# Side-chain changes in a nanobody against a Luteibacter DUF6968 protein

The surface covered by the binder consisted of neighboring strands and their adjoining loops on a DUF6968 domain-containing protein from an unclassified Luteibacter. The binder was a 123-residue nanobody (VHH). All structures and outcomes were computed rather than measured, so the effects on binding, however reasonable, remain predictions.

Target sequence: MTNTFNKTSIAFEFDHKYGKSACLLIGTPIRLCEDEWQCPYQFVGLSNTKTRWISGADAYQSLVLAIRVAAAVFSQLEEVQDGTVTWLGSSNLALFKTSEP

Starting nanobody: QVQLQESGGGLVQAGGSLRLSCTASGRTSTISLMGWFRQAPGKDREFVAAINRGGGSADNAGSVKGRFTISRDNAKNTVYLQMNSLKPEDTAVYYCAALGLINPPFRMYEVYWGQGTQVTVSS

Residues are numbered sequentially along each chain, without an antibody numbering scheme. In the starting model, Tyr109 and Val111 of the binder's CDR3 loop paired their backbones with target Ala11 and Ser9, as strands do in a sheet. CDR1 met target Glu13, Ser21 and Cys23, CDR2 met Gly19 and Ser21, and the framework reached Phe5, Asn6, Leu25 and Val44. Each mutant was made from, and compared with, the best design so far, called the reference.

## 1. F106L and R107N

Predicted binding was enhanced by F106L and R107N, both in CDR3. Phe106 had only grazed the target, whereas Leu106 packed against target Trp87 and hydrogen-bonded to it through the backbone. Asn107 gave up arginine's salt bridge to target Asp15, kept the Leu88 contact and added hydrogen bonds to the Glu13 backbone. These bonds may have extended the strand pairing. The mutant became the reference.

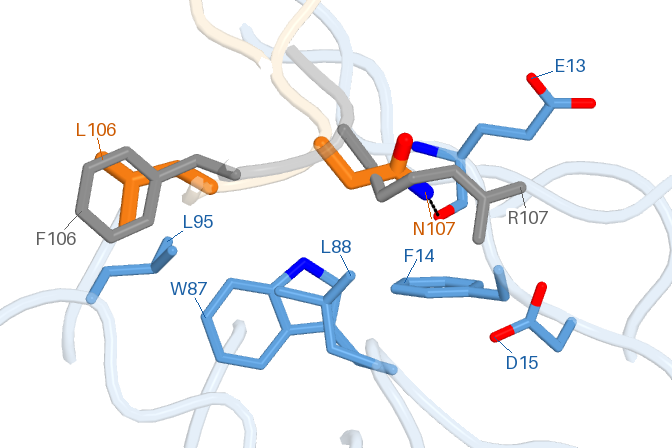
R107N and F106L are shown with old side chains gray, new ones orange and target residues, including Glu13, Asp15 and Trp87, blue. In every panel, a dashed line is a polar contact in that particular model; the text goes by what most predictions agree on, which may be fewer bonds.

## 2. G56A, S57N and N107T

With G56A and S57N in CDR2 and N107T in CDR3, predicted binding deteriorated sharply, and no reliable complex was obtained. Gly56 had made a backbone hydrogen bond to target Ser21, Ser57 had been peripheral, and Asn107 had bonded to target Glu13. Losing glycine's flexibility or asparagine's amide could have been responsible.

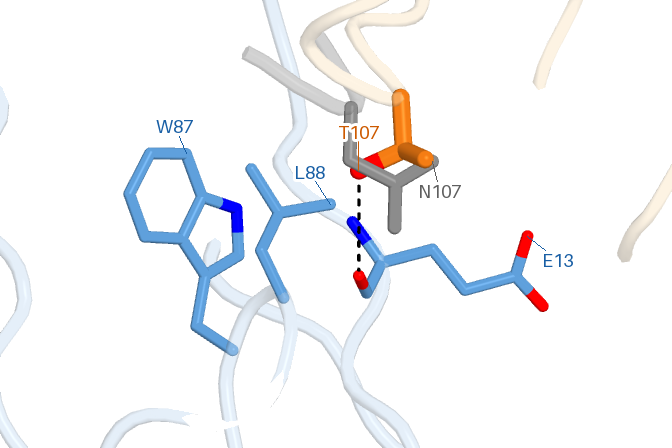
N107T is shown with target Glu13, Trp87 and Leu88.

## 3. Y109K and V111F

The Y109K/V111F mutant was expected to bind far less avidly than the reference, and its placement was uncertain. Both CDR3 residues had paired with the target strand, Tyr109 packing on its Ala11 and Glu13, and Val111 on its Ser9 and Ile10. A flexible cation and a bulky ring may have fitted this stretch poorly.

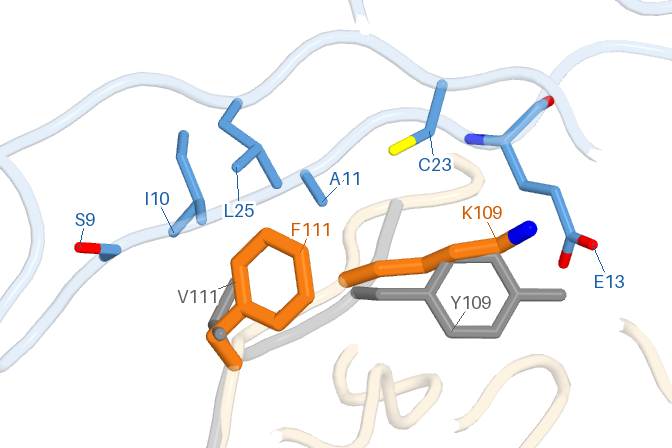
Y109K and V111F are overlaid on the earlier pose beside target Ser9, Ile10, Ala11 and Glu13.

## 4. L99N and L106V

L99N and L106V in CDR3 were together strongly unfavorable for predicted binding, leaving no dependable pose. Leu99 had rested on target Ala11 and Cys23, and Leu106 on Trp87. Polar asparagine and shorter valine would each offer less nonpolar surface.

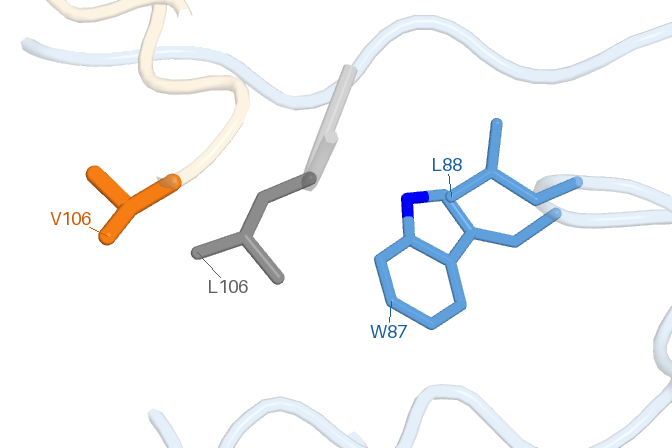
L106V is overlaid on the earlier pose beside target Trp87 and Leu88.

## 5. M108L and Y109F

Relative to the reference, M108L and Y109F made the modelled interaction neither stronger nor weaker. Leu108 added target Ile10 to methionine's Phe12 contact. Phe109 preserved tyrosine's packing and backbone pairing but, lacking a hydroxyl, lost the hydrogen bond to target Glu13. Binder Asn107 also lost its backbone pairing. Gains and losses may have cancelled, and the reference was retained.

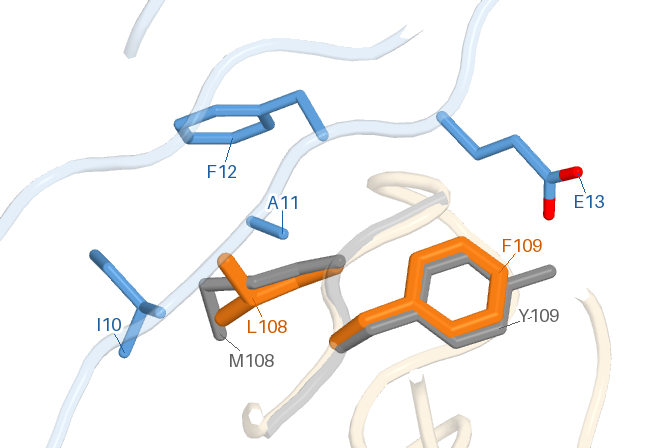
Y109F and M108L are shown with target Ile10, Ala11, Phe12 and Glu13.

## 6. S57D, L106Q and E110F

When introduced together, S57D, L106Q and E110F severely impaired predicted binding, and the binder could not be placed with confidence. Ser57 and Glu110 had made only marginal contacts, whereas Leu106 had packed on target Trp87. Polar glutamine may have suited that ring less well, although its effect was not isolated.

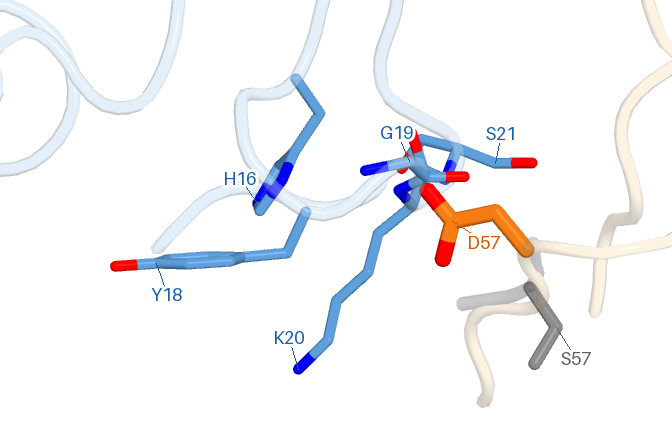
S57D is overlaid on the earlier pose beside target Gly19, Lys20 and Ser21.

## 7. N52L and S57D

Predicted binding was greatly diminished by N52L and S57D in CDR2, with no trustworthy pose. Asn52 had hydrogen-bonded to the backbone of target Gly19, which a leucine side chain cannot do. Asp57 introduced a charge near target Lys20, with unknown effect.

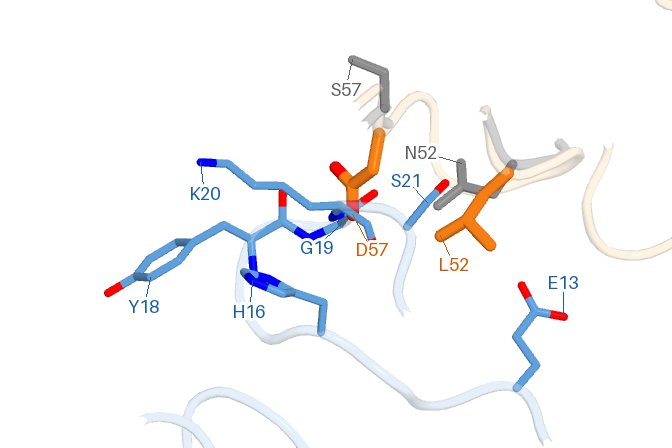
N52L and S57D are overlaid on the earlier pose beside target Gly19, Lys20 and Ser21.

## 8. S32L and L99R

With S32L in CDR1 and L99R in CDR3, predicted binding fell far below the reference, and the docking was unresolved. Leucine removed the hydroxyl available for Ser32's hydrogen bond to target Glu13. Arginine put a long, charged side chain where Leu99 had met target Ala11 and Cys23, probably a poor match.

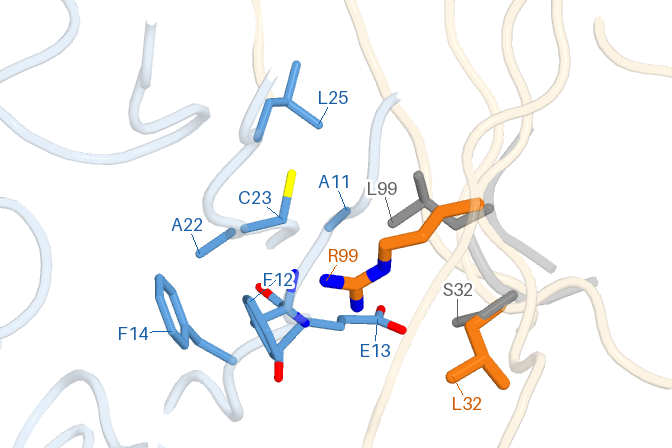
L99R and S32L are overlaid on the earlier pose beside target Ala11, Glu13 and Cys23.

## 9. L33I and S57V

The L33I/S57V mutant was expected to bind more avidly than the reference. In CDR1, Leu33 had packed only on target Ser21 in the reference, whereas Ile33 also reached Glu13 and Cys23. Val57 stayed as peripheral as serine, suggesting that isoleucine's branched shape contributed more. Both changes were carried forward.

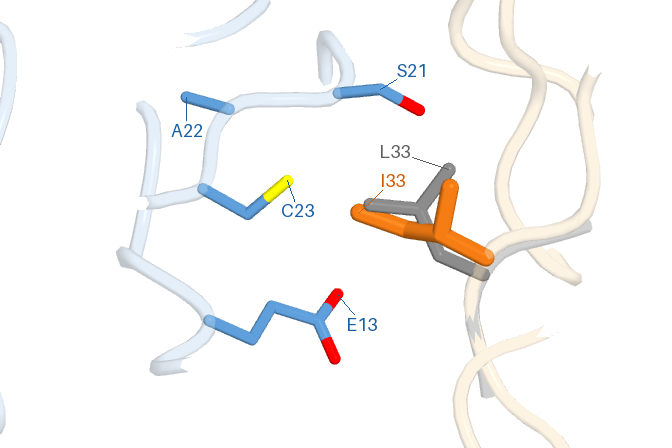
L33I is shown with target Glu13, Ser21 and Cys23.

## 10. L106F, M108F and Y109H

L106F, M108F and Y109H were jointly unfavorable for predicted binding. Phe108 and His109 preserved their predecessors' contacts, and binder Asp44 gained a hydrogen bond to target Trp53. However, Phe106 lost the hold on target Trp87, and Asn107 lost its backbone pairing with Glu13. Loosening of this part of CDR3 probably outweighed the gain.

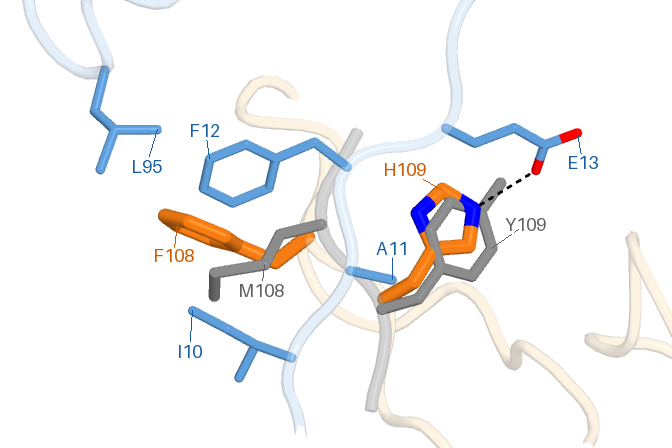
Y109H and M108F are shown with target Ala11, Phe12 and Glu13.

## 11. S32Y, V57T and P105R

Relative to the reference, S32Y, V57T and P105R made the modelled interaction much weaker, without a credible pose. Val57 and Pro105 had only brushed the target, but Ser32 had hydrogen-bonded to target Glu13. Tyrosine carries its hydroxyl much farther out and may not have fitted.

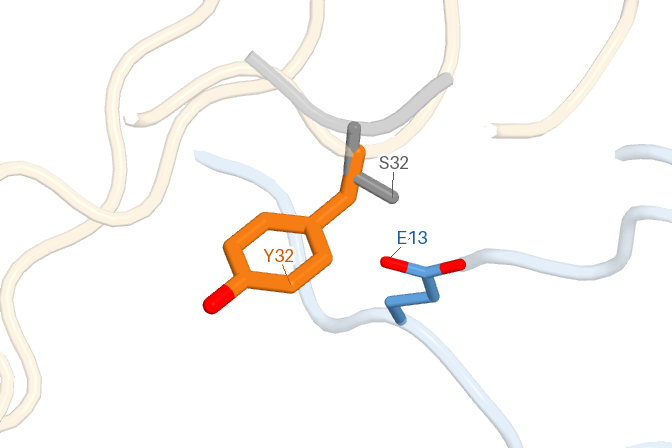
S32Y is overlaid on the earlier pose beside target Glu13.

## 12. M108L and Y109L

When introduced into CDR3, M108L and Y109L impaired predicted binding. Leu108 packed on target Ile10 instead of Phe12. Leu109 kept the backbone pairing and added Phe12 packing but lost the Glu13 hydrogen bond. Although binder Val111 gained target Thr8, Leu106 left Trp87 and Asn107 lost its backbone pairing, suggesting that the loop had shifted.

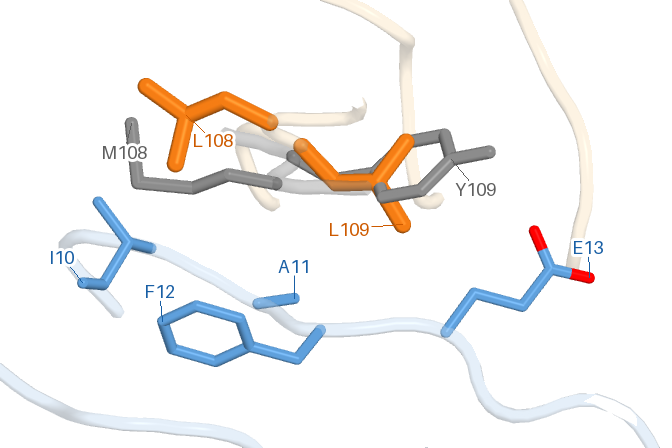
Y109L and M108L are shown with target Ile10, Ala11, Phe12 and Glu13.

## 13. I33L and L106R

Predicted binding was diminished by I33L and L106R. Leu33 again packed only on target Ser21, giving up Glu13 and Cys23. Arg106 kept the backbone bond to target Trp87 and added a hydrogen bond to the Ala94 backbone, but no longer packed on the tryptophan. The new polar contact apparently did not repay the lost packing.

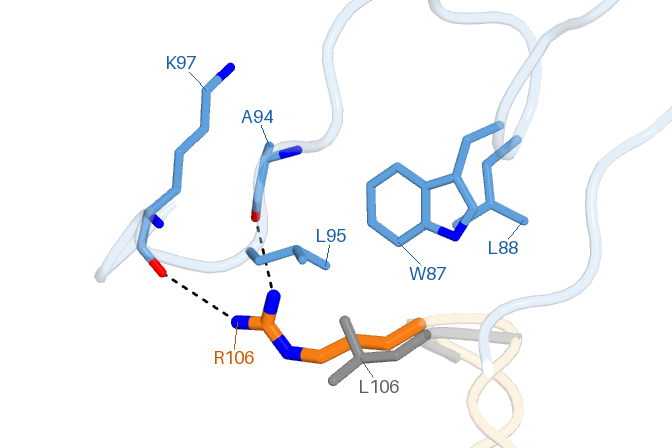
L106R is shown with target Trp87, Leu88 and Ala94.

## 14. N52S and Y109I

With N52S and Y109I, predicted binding deteriorated markedly, and no convincing complex emerged. Serine may have been too short to reproduce Asn52's bond to target Gly19. Isoleucine lacked the ring and hydroxyl that Tyr109 had presented to target Ala11 and Glu13.

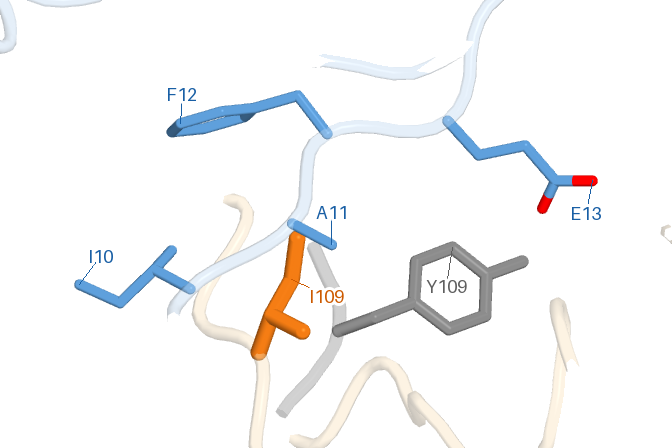
Y109I is shown with target Ala11, Phe12 and Glu13.

## 15. M108F and V111S

The M108F/V111S mutant was expected to bind far less avidly than the reference. Ser111 kept the backbone pairing and added hydrogen bonds to target Ser9, but lost valine's packing on Ser9 and Ile10. Phe108 made no stable contact, Leu106 left target Trp87, and Asn107 lost its backbone pairing, while binder Trp113 gained target Leu25. Extra hydrogen bonds seemed a poor substitute for packing along this strand.

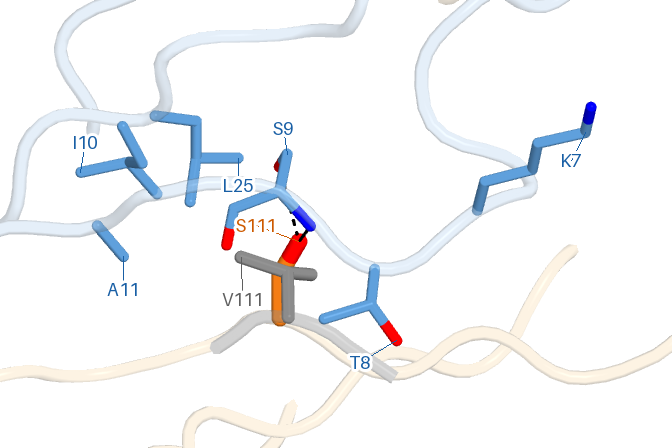
V111S is shown with target Thr8, Ser9 and Ile10.

## 16. S32W, L106M and N107D

S32W, L106M and N107D were highly unfavorable for predicted binding, and the binder's position was indeterminate. Ser32 and Asn107 had both hydrogen-bonded to target Glu13, and Leu106 had packed on Trp87. Tryptophan may have crowded the glutamate, and aspartate may have repelled it.

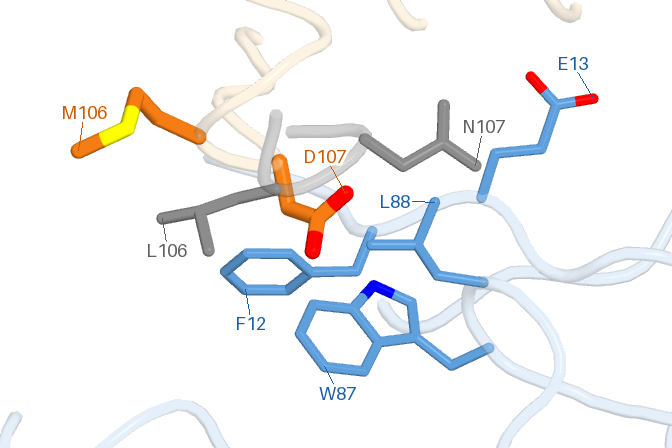
N107D and L106M are overlaid on the earlier pose beside target Glu13, Trp87 and Leu88.

## 17. G56D and N107G

Relative to the reference, G56D and N107G made the modelled interaction far weaker, again without a reliable pose. Aspartate may have strained CDR2 where Gly56 had bonded to target Ser21. Glycine at 107 removed the side chain that had lain against target Glu13 and Leu88.

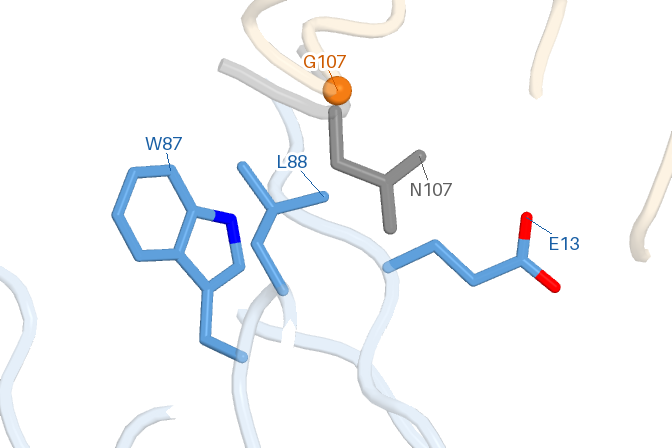
N107G is shown with target Glu13, Trp87 and Leu88.

## 18. P105R, M108L and Y109L

When introduced together, P105R, M108L and Y109L improved predicted binding. Leu108 packed on both target Ile10 and Phe12, and Leu109 kept tyrosine's packing and backbone pairing without its Glu13 hydrogen bond. At target Ser21, binder Asn52 traded a backbone bond for packing, while Ile33 lost its packing and Gly56 its bond.

This mutant differed from mutant 12 only by P105R, which therefore accounted for the reversal. Arg105, like proline, merely grazed target Leu88, so direct contacts did not explain the gain. Removing the rigid proline may have let Leu106 and Asn107 keep their contacts beside the two new leucines. The mutant became the reference.

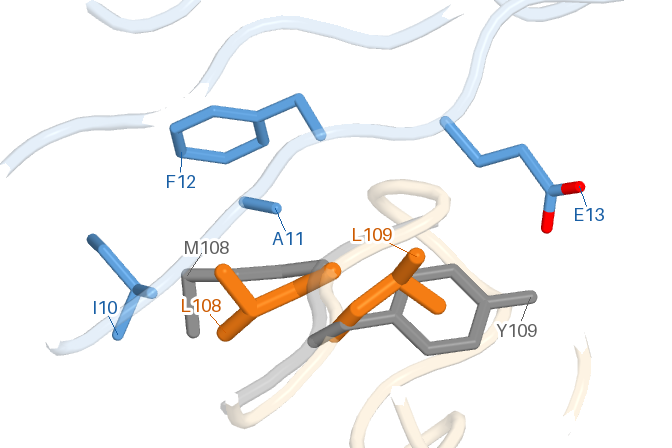
Y109L and M108L are shown with target Ile10, Ala11, Phe12 and Glu13.

## 19. A50F, N52Q and L99G

Predicted binding was greatly diminished by A50F, N52Q and L99G, and no pose was well supported. Ala50 had lain at the margin of target Ser21 and Val44, where phenylalanine may have been too large. Longer glutamine could have disturbed Asn52's bond to target Gly19, and glycine removed Leu99's already slight contacts.

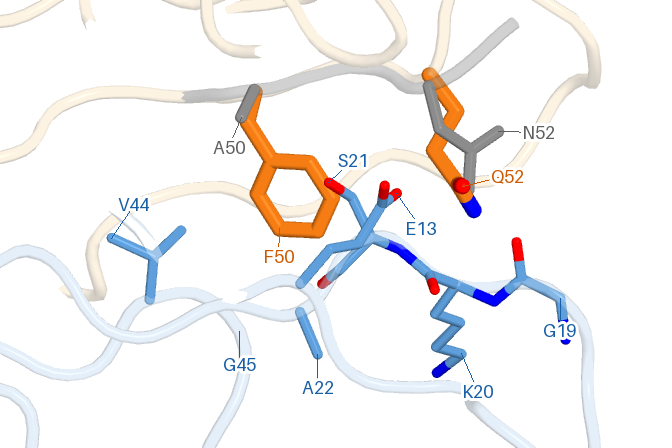
N52Q and A50F are overlaid on the earlier pose beside target Gly19, Ser21 and Val44.

## The final design and the target's preferences

Mutant 18 was the best overall, combining L33I, S57V, P105R, F106L, R107N, M108L and Y109L. It was predicted to bind far better than the starting nanobody, with a confidently modelled interface.

Final sequence: QVQLQESGGGLVQAGGSLRLSCTASGRTSTISIMGWFRQAPGKDREFVAAINRGGGVADNAGSVKGRFTISRDNAKNTVYLQMNSLKPEDTAVYYCAALGLINPRLNLLEVYWGQGTQVTVSS

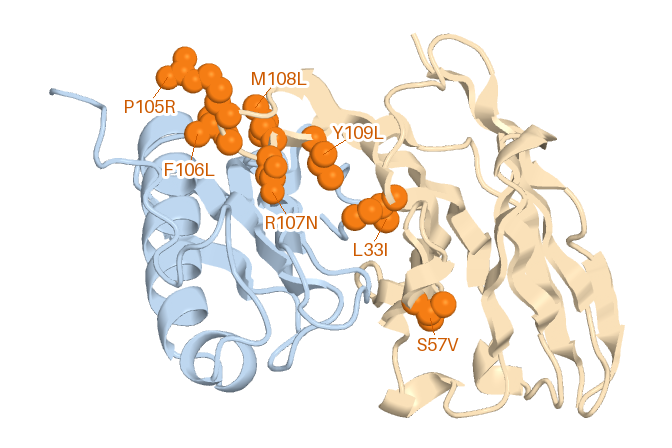
The final complex is shown with the target pale blue, the binder pale orange and side chains differing from the start as orange spheres.

The predictions favored a CDR3 whose residues 107, 109 and 111 paired with the backbone of target Glu13, Ala11 and Ser9. Asparagine suited position 107, and medium-sized aliphatic side chains suited its surroundings: Leu106 on target Trp87, Leu108 on Ile10 and Phe12, Leu109 on Ala11 and Glu13, and Val111 on Thr8 through Ile10. The leucine pair at 108 and 109 helped only alongside Arg105.

Elsewhere, the models favored Ile33 against target Glu13 and Cys23, with small, polar Ser32 and Asn52 bonding to Glu13 and Gly19. The unchanged framework covered target Phe5 with Gln39, Arg45, Tyr95 and Trp113, Leu25 with Phe37, and Val44 with Phe47.

Because changes were always combined, individual penalties remained uncertain. The predictions nevertheless argued against bulk at binder position 32, replacement of Asn52, Gly56, Leu99 or Asn107, and trading the packing at 106 or 111 for polar contacts.